The target was single-stranded DNA-binding protein from Acidihalobacter ferrooxydans.

Target sequence: MQIFMAMGHLGKDPEVKYLNSGSAVVNFSLATSKKWTDKNTGERMERTEWHRMVAFNKLAEVIGEYCHKGSKIFIRGELQTRKWTDKDGQDRYTTEIVVNEMEFAGGGSSGQSDPQQRPQRSSSRPQQSRPQQQPEPAGMPDFDDDVPF

Starting minibinder sequence: SPFFDDPDEALFTFAAFLNQGNKEDAVEVMALYLADYALERDPSLLPHRERMRELLIERFREVLEENPEDSPEELFNKFVEALDEVIAQVAAAQ

Computed backbone of the complex, before any changes:
Amino acid sequence: MQIFMAMGHLGKDPEVKYLNSGSAVVNFSLATSKKWTDKNTGERMERTEWHRMVAFNKLAEVIGEYCHKGSKIFIRGELQTRKWTDKDGQDRYTTEIVVNEMEFAGGGSSGQSDPQQRPQRSSSRPQQSRPQQQPEPAGMPDFDDDVPF
Amino acid sequence: SPFFDDPDEALFTFAAFLNQGNKEDAVEVMALYLADYALERDPSLLPHRERMRELLIERFREVLEENPEDSPEELFNKFVEALDEVIAQVAAAQ
């Protein structure tokens, strides 16, 4: 048994596709980031990893209906690695995630996430500091996580 | 717009369906991808889109059955060869 977990932001609007059987499929990318301050220069640093993902059926439909570019979600899934050989005879490995579960992570608060999450906010998460602000806070969109696109 | 943005999306989705034992959806995914790929390269095939998808699904099902131990990459190469045959078939028979 293996479990992969990540929290991050969608890189583009997800587009759900349907097969003749009625199966739904969505392929998307999720950006996760790590931020720190370089102790030698004092500058803020950020590293982003992109994860390619696929979801199926009801989960795909939920993702397609409620997520958009920049949506912050938590996922749990499984790694799937393909092994292939390039022209030079060298083995290459490609790893992607089959998503099993998803939860909205934007806004943080479970009860009050507005469907459009306008921010507001200010809020919805009271204990979180609010805002501010070095970020320029979420005016409208869920930009405050304008990690890379 | 195409069903998949790139071949890695298509091949990954195909492999995920195979790992679930869902052979029919796996075959359809590849047929949809490769038919759209052909249409992008030759728009004159557009009137044959549905016929190509049907023929590709049937042919890819055979390839999968004939090659039960092939990797997804090996199967993909055989699917590309079958695409060329199906294109010639629909172009000739109309």

All structures and binding effects described here were computed, not measured.

## Mutant 1: E28→H

For the E28→H mutant, predicted affinity declined sharply. In the parent, E28 on the binder's second helix lay against target L19 and N20 and hydrogen-bonded to N20, including its backbone. The mutant could not be placed reliably on the target. Histidine is shorter, stiffer and mostly neutral, so it probably could not reproduce the carboxylate's hold on this loop. The starting design remained the parent.

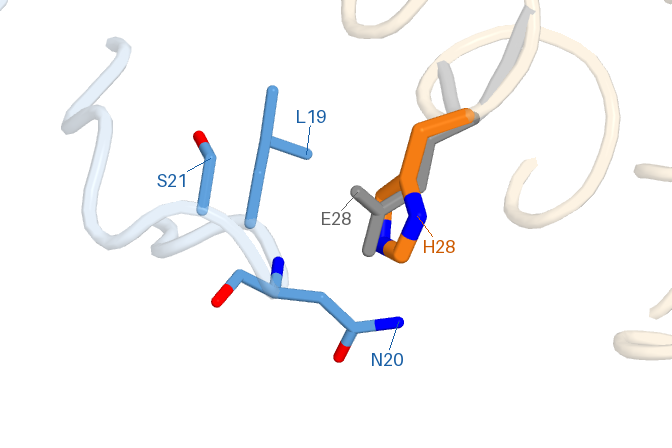
E28→H overlaid on the parent's pose near target L19, N20 and S21, with the old side chain gray, the new one orange and target residues blue. Dashes in these pictures mark polar contacts in a single prediction; the text counts only contacts that most of the models share.

## Mutant 2: E9→W, N19→W, Q20→L

With E9→W, N19→W and Q20→L, predicted binding got much worse. All three sites lay on the binder's first helix, where E9 had rested on target N27, N19 had hydrogen-bonded to target Q80, and Q20 had grazed target F56. No dependable pose emerged. Bulky hydrophobic groups may have suited these largely polar partners poorly, but their effects could not be separated. None was kept.

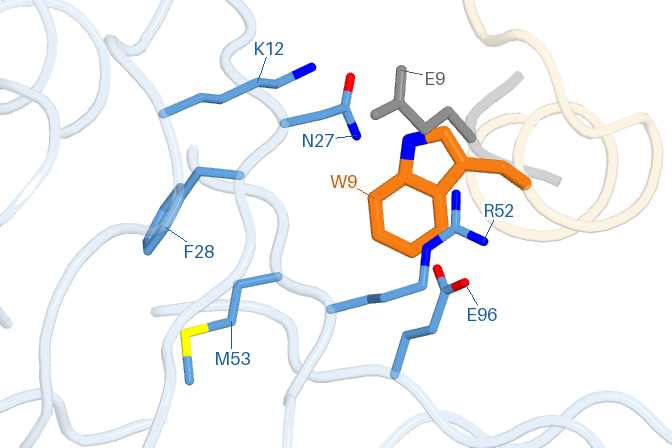
E9→W overlaid on the parent's pose near target K12, N27 and R52.

## Mutant 3: E73→D, K78→L, A82→Q

The affinity of the E73→D, K78→L, A82→Q mutant was predicted to rise above the parent's. On the binder's fourth helix, E73 had lain against target W84. The shorter D73 kept that contact and added a salt bridge to target R82, while binder F4 lost contact with target N27. Binder positions 78 and 82 had no lasting target contact before or after. The salt bridge was a plausible explanation, though no mutant isolated it. All three mutations were carried forward.

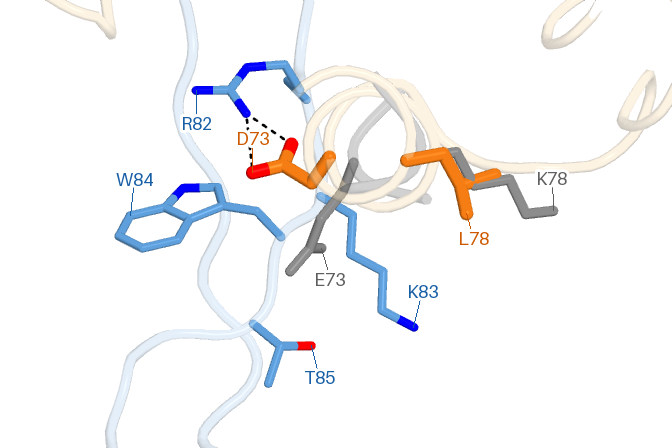
E73→D and K78→L, with target R82, K83, W84 and T85.

## Mutant 4: E9→M

Relative to the parent, E9→M greatly lowered predicted affinity. In this parent, binder E9 formed a salt bridge with target K12 and touched target N27. Methionine kept N27 and reached target R52, but had no charge to pair with K12. The binder's N-terminal loop also changed: P2 and F3 lost their backbone hydrogen bonds to target K17, and F3 traded target Y18 for V25. This basic patch appeared to prefer an acid, and the mutation was dropped.

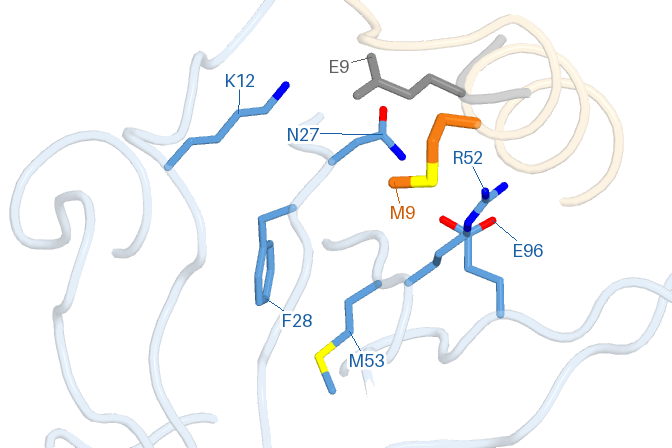
E9→M beside target K12, N27 and R52.

## Mutant 5: E66→A

E66→A left the modelled complex about as stable as before. Neither residue at this site on the binder's third helix made a persistent target contact. The salt bridge from binder E9 to target K12 disappeared without an evident penalty, suggesting that this pair alone did not explain the cost of E9→M. The parent was retained.

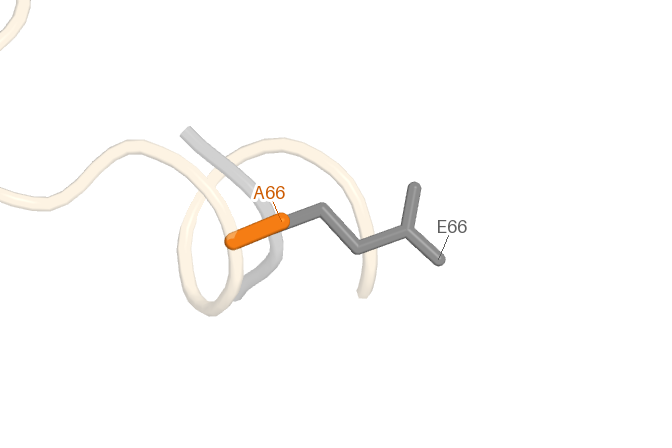
E66→A, with no target residue close enough to be drawn.

## Mutant 6: F3→E, F12→Q, T13→Y

For the F3→E, F12→Q, T13→Y mutant, computed affinity fell steeply. Binder F3 had covered target K17, Y18 and L19, with a backbone hydrogen bond to K17. On the first helix, F12 had touched target E96, while T13 had sat on target V25 and hydrogen-bonded to N27. The mutant's placement was uncertain. Losing the nonpolar cover of F3 or crowding the site of the small threonine could each have contributed. The set was discarded.

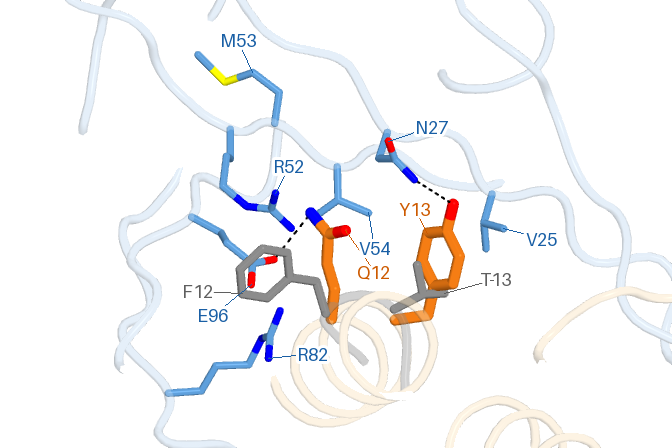
F12→Q and T13→Y, with target V25, N27, V54 and E96.

## Mutant 7: F12→G

When it came to F12→G, predicted binding got better. The binder's phenylalanine had pressed against target E96, an acidic partner for a nonpolar ring. Glycine gave up that contact and made a backbone hydrogen bond to target Q80. Although glycine usually costs helix stability, removing the ring may have let the first helix sit more comfortably against the target's strands. This mutant became the parent.

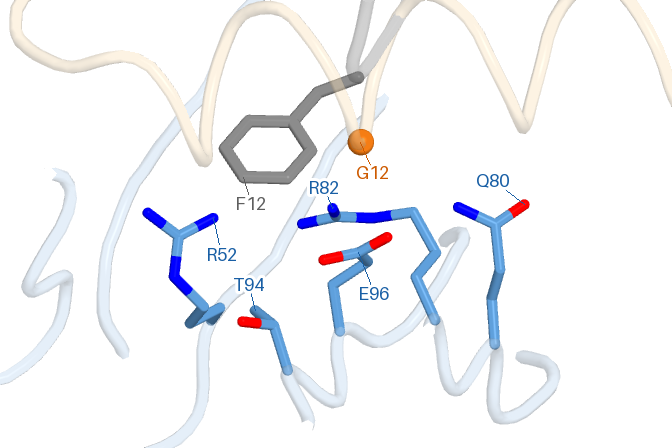
F12→G near target Q80, R82 and E96.

## Mutant 8: V63→I

The V63→I mutant's affinity was expected to stay roughly level with the parent's. Position 63, on the binder's third helix, had no sustained contact with the target as either valine or isoleucine. An extra methylene there offered the interface nothing obvious, and it was not carried forward.

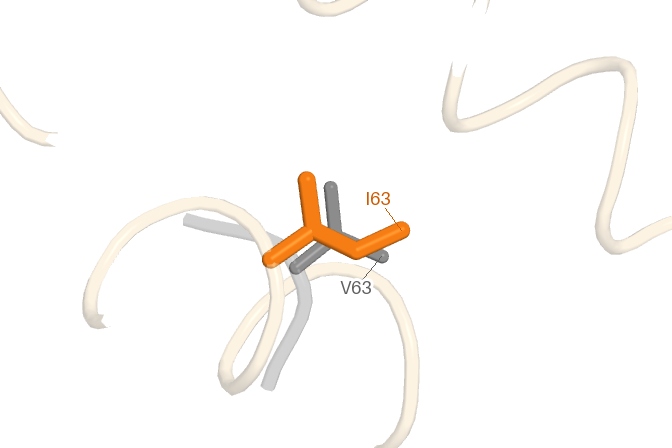
V63→I, with no target residue within drawing range.

## Mutant 9: E9→M, E28→D, E85→R

Against the parent, E9→M, E28→D and E85→R together lowered predicted affinity. Binder M9 added target F28 and R52 to the existing N27 contact. D28 still lay against target L19 and N20 and bonded to the N20 backbone, but lost the additional N20 hydrogen bond that the longer glutamate had made. Position 85 stayed out of the interface.

The binder shifted, and its F3 came away from target K17, Y18 and L19. In exchange, binder L32 touched target K17, binder D36 formed a salt bridge with that lysine, and binder R53 bonded to the target Y18 backbone. These gains apparently did not compensate, and the parent stood.

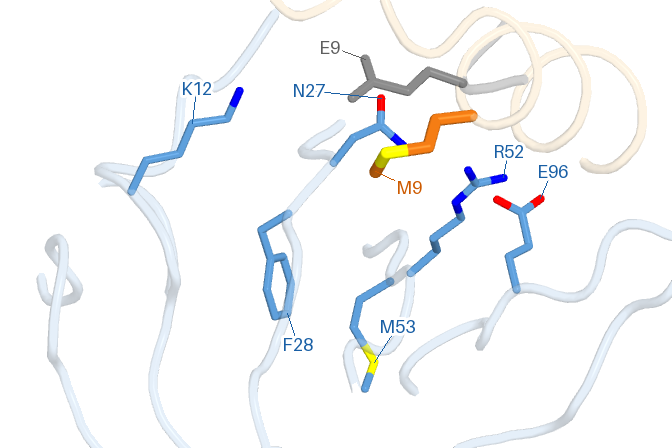
E9→M among target K12, N27, F28 and R52.

## Mutant 10: A15→Y, F17→A, V29→A

A15→Y, F17→A and V29→A strongly destabilized the modelled complex. Binder F17 had spanned target L19, V25 and F56, and binder V29 had also rested on L19. A17 only brushed F56, and A29 had no stable contact. Y15 added target Q80 to the R82 contact made by alanine.

The pose moved. Binder D5 and E9 paired with target K17 and binder Q20 met target F56, but binder D6, G12 and D73 lost their links to target R52, Q80 and W84, respectively. Stripping the hydrophobic cluster seemed the likeliest cause, although the tyrosine could not be cleared. Nothing was kept.

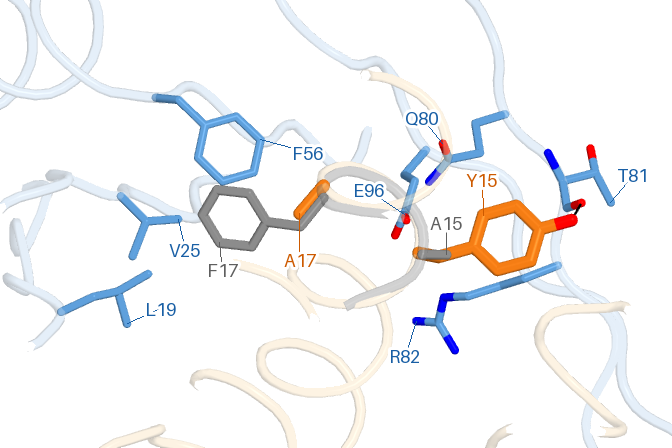
A15→Y and F17→A, with target L19, V25, F56, Q80 and R82.

## Mutant 11: V29→K

For V29→K, predicted affinity dropped far below the parent's. Valine on the binder's second helix had packed against target L19, whereas the lysine mutant had no convincing bound arrangement. A long, charged side chain was probably a poor replacement in this compact nonpolar contact. V29 stayed.

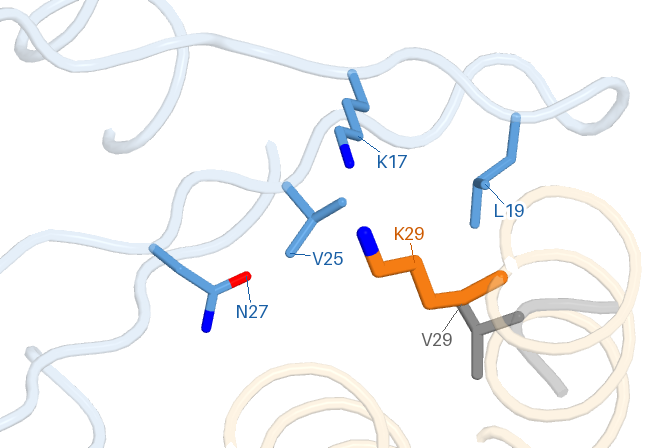
V29→K near target K17, L19 and V25.

## Mutant 12: A15→T, A16→Y, E28→V

With A15→T, A16→Y and E28→V, computed binding became much worse. Binder A15 had touched target R82, and A16 had sat against target F56 with a backbone hydrogen bond to Q80. The mutant gave no trustworthy pose. Tyrosine may have overfilled the space at position 16, and valine lacked the carboxylate with which E28 engaged target N20, but neither effect was isolated. The parent was unchanged.

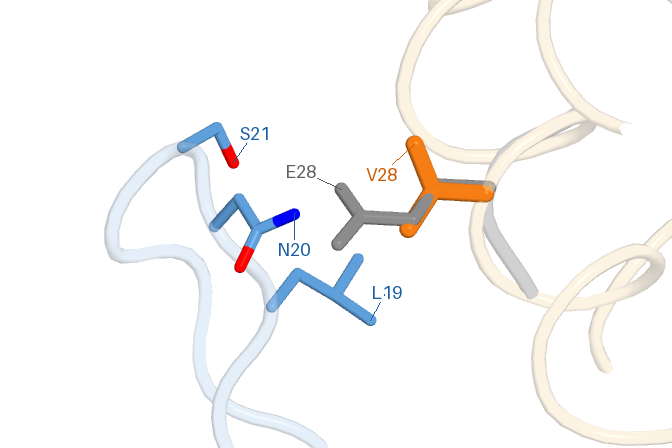
E28→V overlaid on the parent's pose beside target L19, N20 and S21.

## Mutant 13: F3→L, D6→L, E28→K

The F3→L, D6→L, E28→K mutant's affinity was predicted to sink well below the parent's, and its position on the target was unresolved. The mutations removed the aromatic ring lying on target K17, Y18 and L19, the acid paired with target R52, and the acid bonded to target N20. Any of these losses could have mattered, and the added net positive charge may have clashed with a surface rich in lysine and arginine. None was adopted.

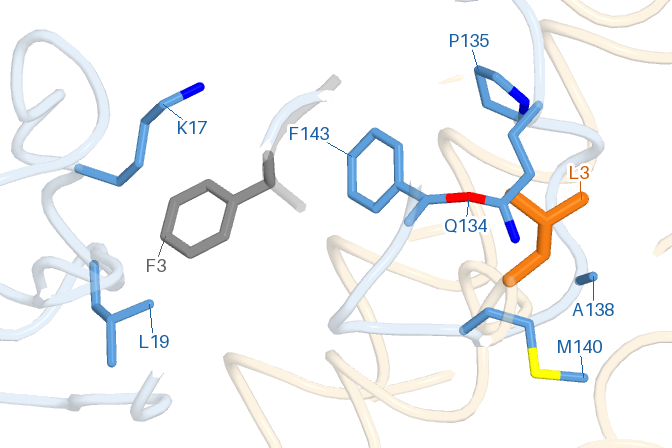
F3→L overlaid on the parent's pose near target K17 and L19.

## Mutant 14: F4→Y, L11→P, V29→I

Compared with the parent, F4→Y, L11→P and V29→I markedly lowered predicted affinity. Binder F4 and L11 had made only glancing contact with target N27 and R82, respectively, while V29 had leaned on target L19. No reliable complex was obtained. Proline lacks a backbone NH and may have distorted the first helix, so the result did not show that isoleucine at position 29 was itself harmful. All three were set aside.

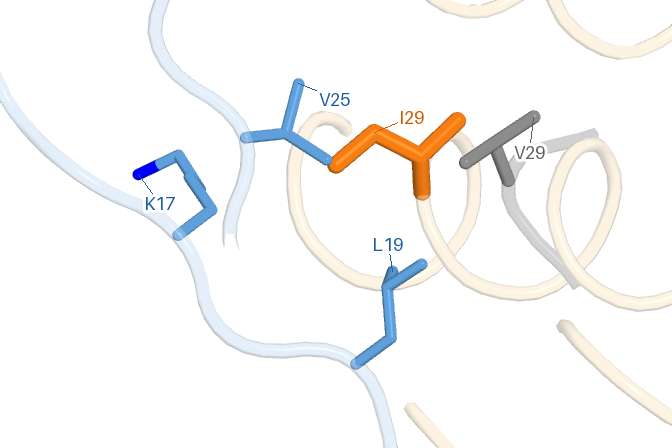
V29→I beside target K17, L19 and V25.

## Mutant 15: A15→Q

A15→Q stabilized the modelled complex. Alanine on the binder's first helix had simply touched target R82. Glutamine instead lay along target Q80 and hydrogen-bonded to the backbone of target T81, while binder A16 and N19 lost their hydrogen bonds to Q80. Its flexible amide side chain seemed well suited to reaching an exposed strand backbone. Tyrosine and threonine had been tried here only alongside other mutations, which prevented a direct comparison. Q15 was carried forward.

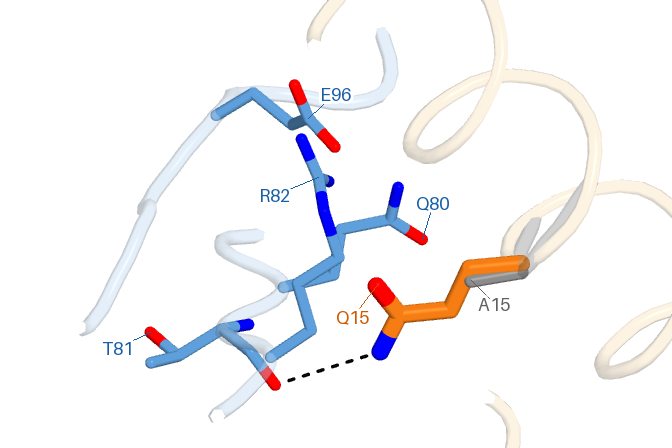
A15→Q with target Q80, T81 and R82.

## Mutant 16: D8→E

For D8→E, predicted affinity held about steady. Both acids, on the binder's first helix, touched target R52 and engaged target R82 through a salt bridge and a backbone hydrogen bond. The longer glutamate also packed against and hydrogen-bonded to target T94, but came close to the like-charged target E96. Gain and repulsion may have cancelled, and D8 was retained.

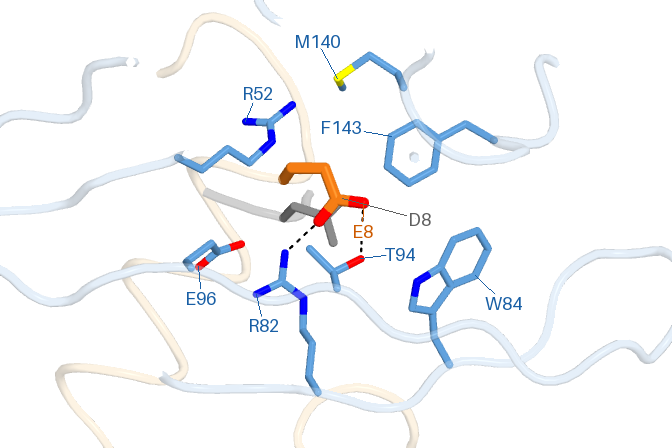
D8→E among target R52, R82, T94 and E96.

## Final design and target preferences

The best design was mutant 15, carrying F12→G, A15→Q, E73→D, K78→L and A82→Q. It had a confidently modelled interface and was predicted to bind far better than the starting design.

Final sequence: SPFFDDPDEALGTFQAFLNQGNKEDAVEVMALYLADYALERDPSLLPHRERMRELLIERFREVLEENPEDSPDELFNLFVEQLDEVIAQVAAAQ

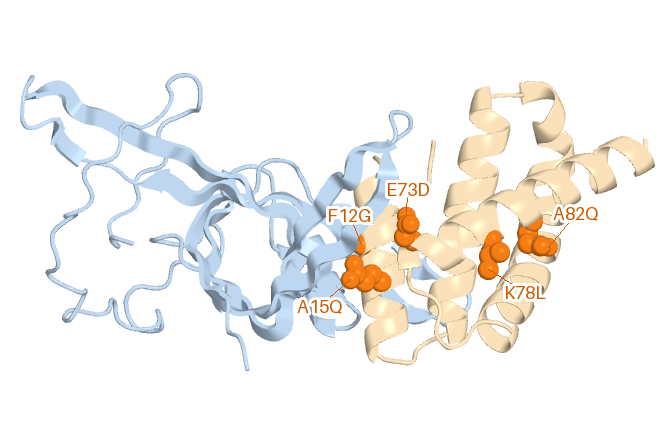
The final complex, with the target pale blue, the binder pale orange and the side chains that differ from the start as orange spheres.

The predictions favored a hydrophobic center bordered by acids and hydrogen bonds. Binder F3, F17 and V29 supplied nonpolar cover for target L19, with F17 extending over target V25 and F56 beside the small binder T13 and A16. At the edge, binder E28 held target N20, and binder D25 bonded to target S21 and S23. Binder acids D5 and E9 paired with target K12, D6 with R52, and D8 with R82, while binder D73 rested on target W84.

The clearest predicted gains from single mutations came from making room at binder position 12 and placing glutamine at 15, facing target Q80 and T81. The predictions argued against methionine for E9, histidine for E28 and lysine for V29. Less directly, since these changes came in groups, they disfavored shrinking F17, replacing F3, crowding positions 13 and 16, and putting proline in the first helix.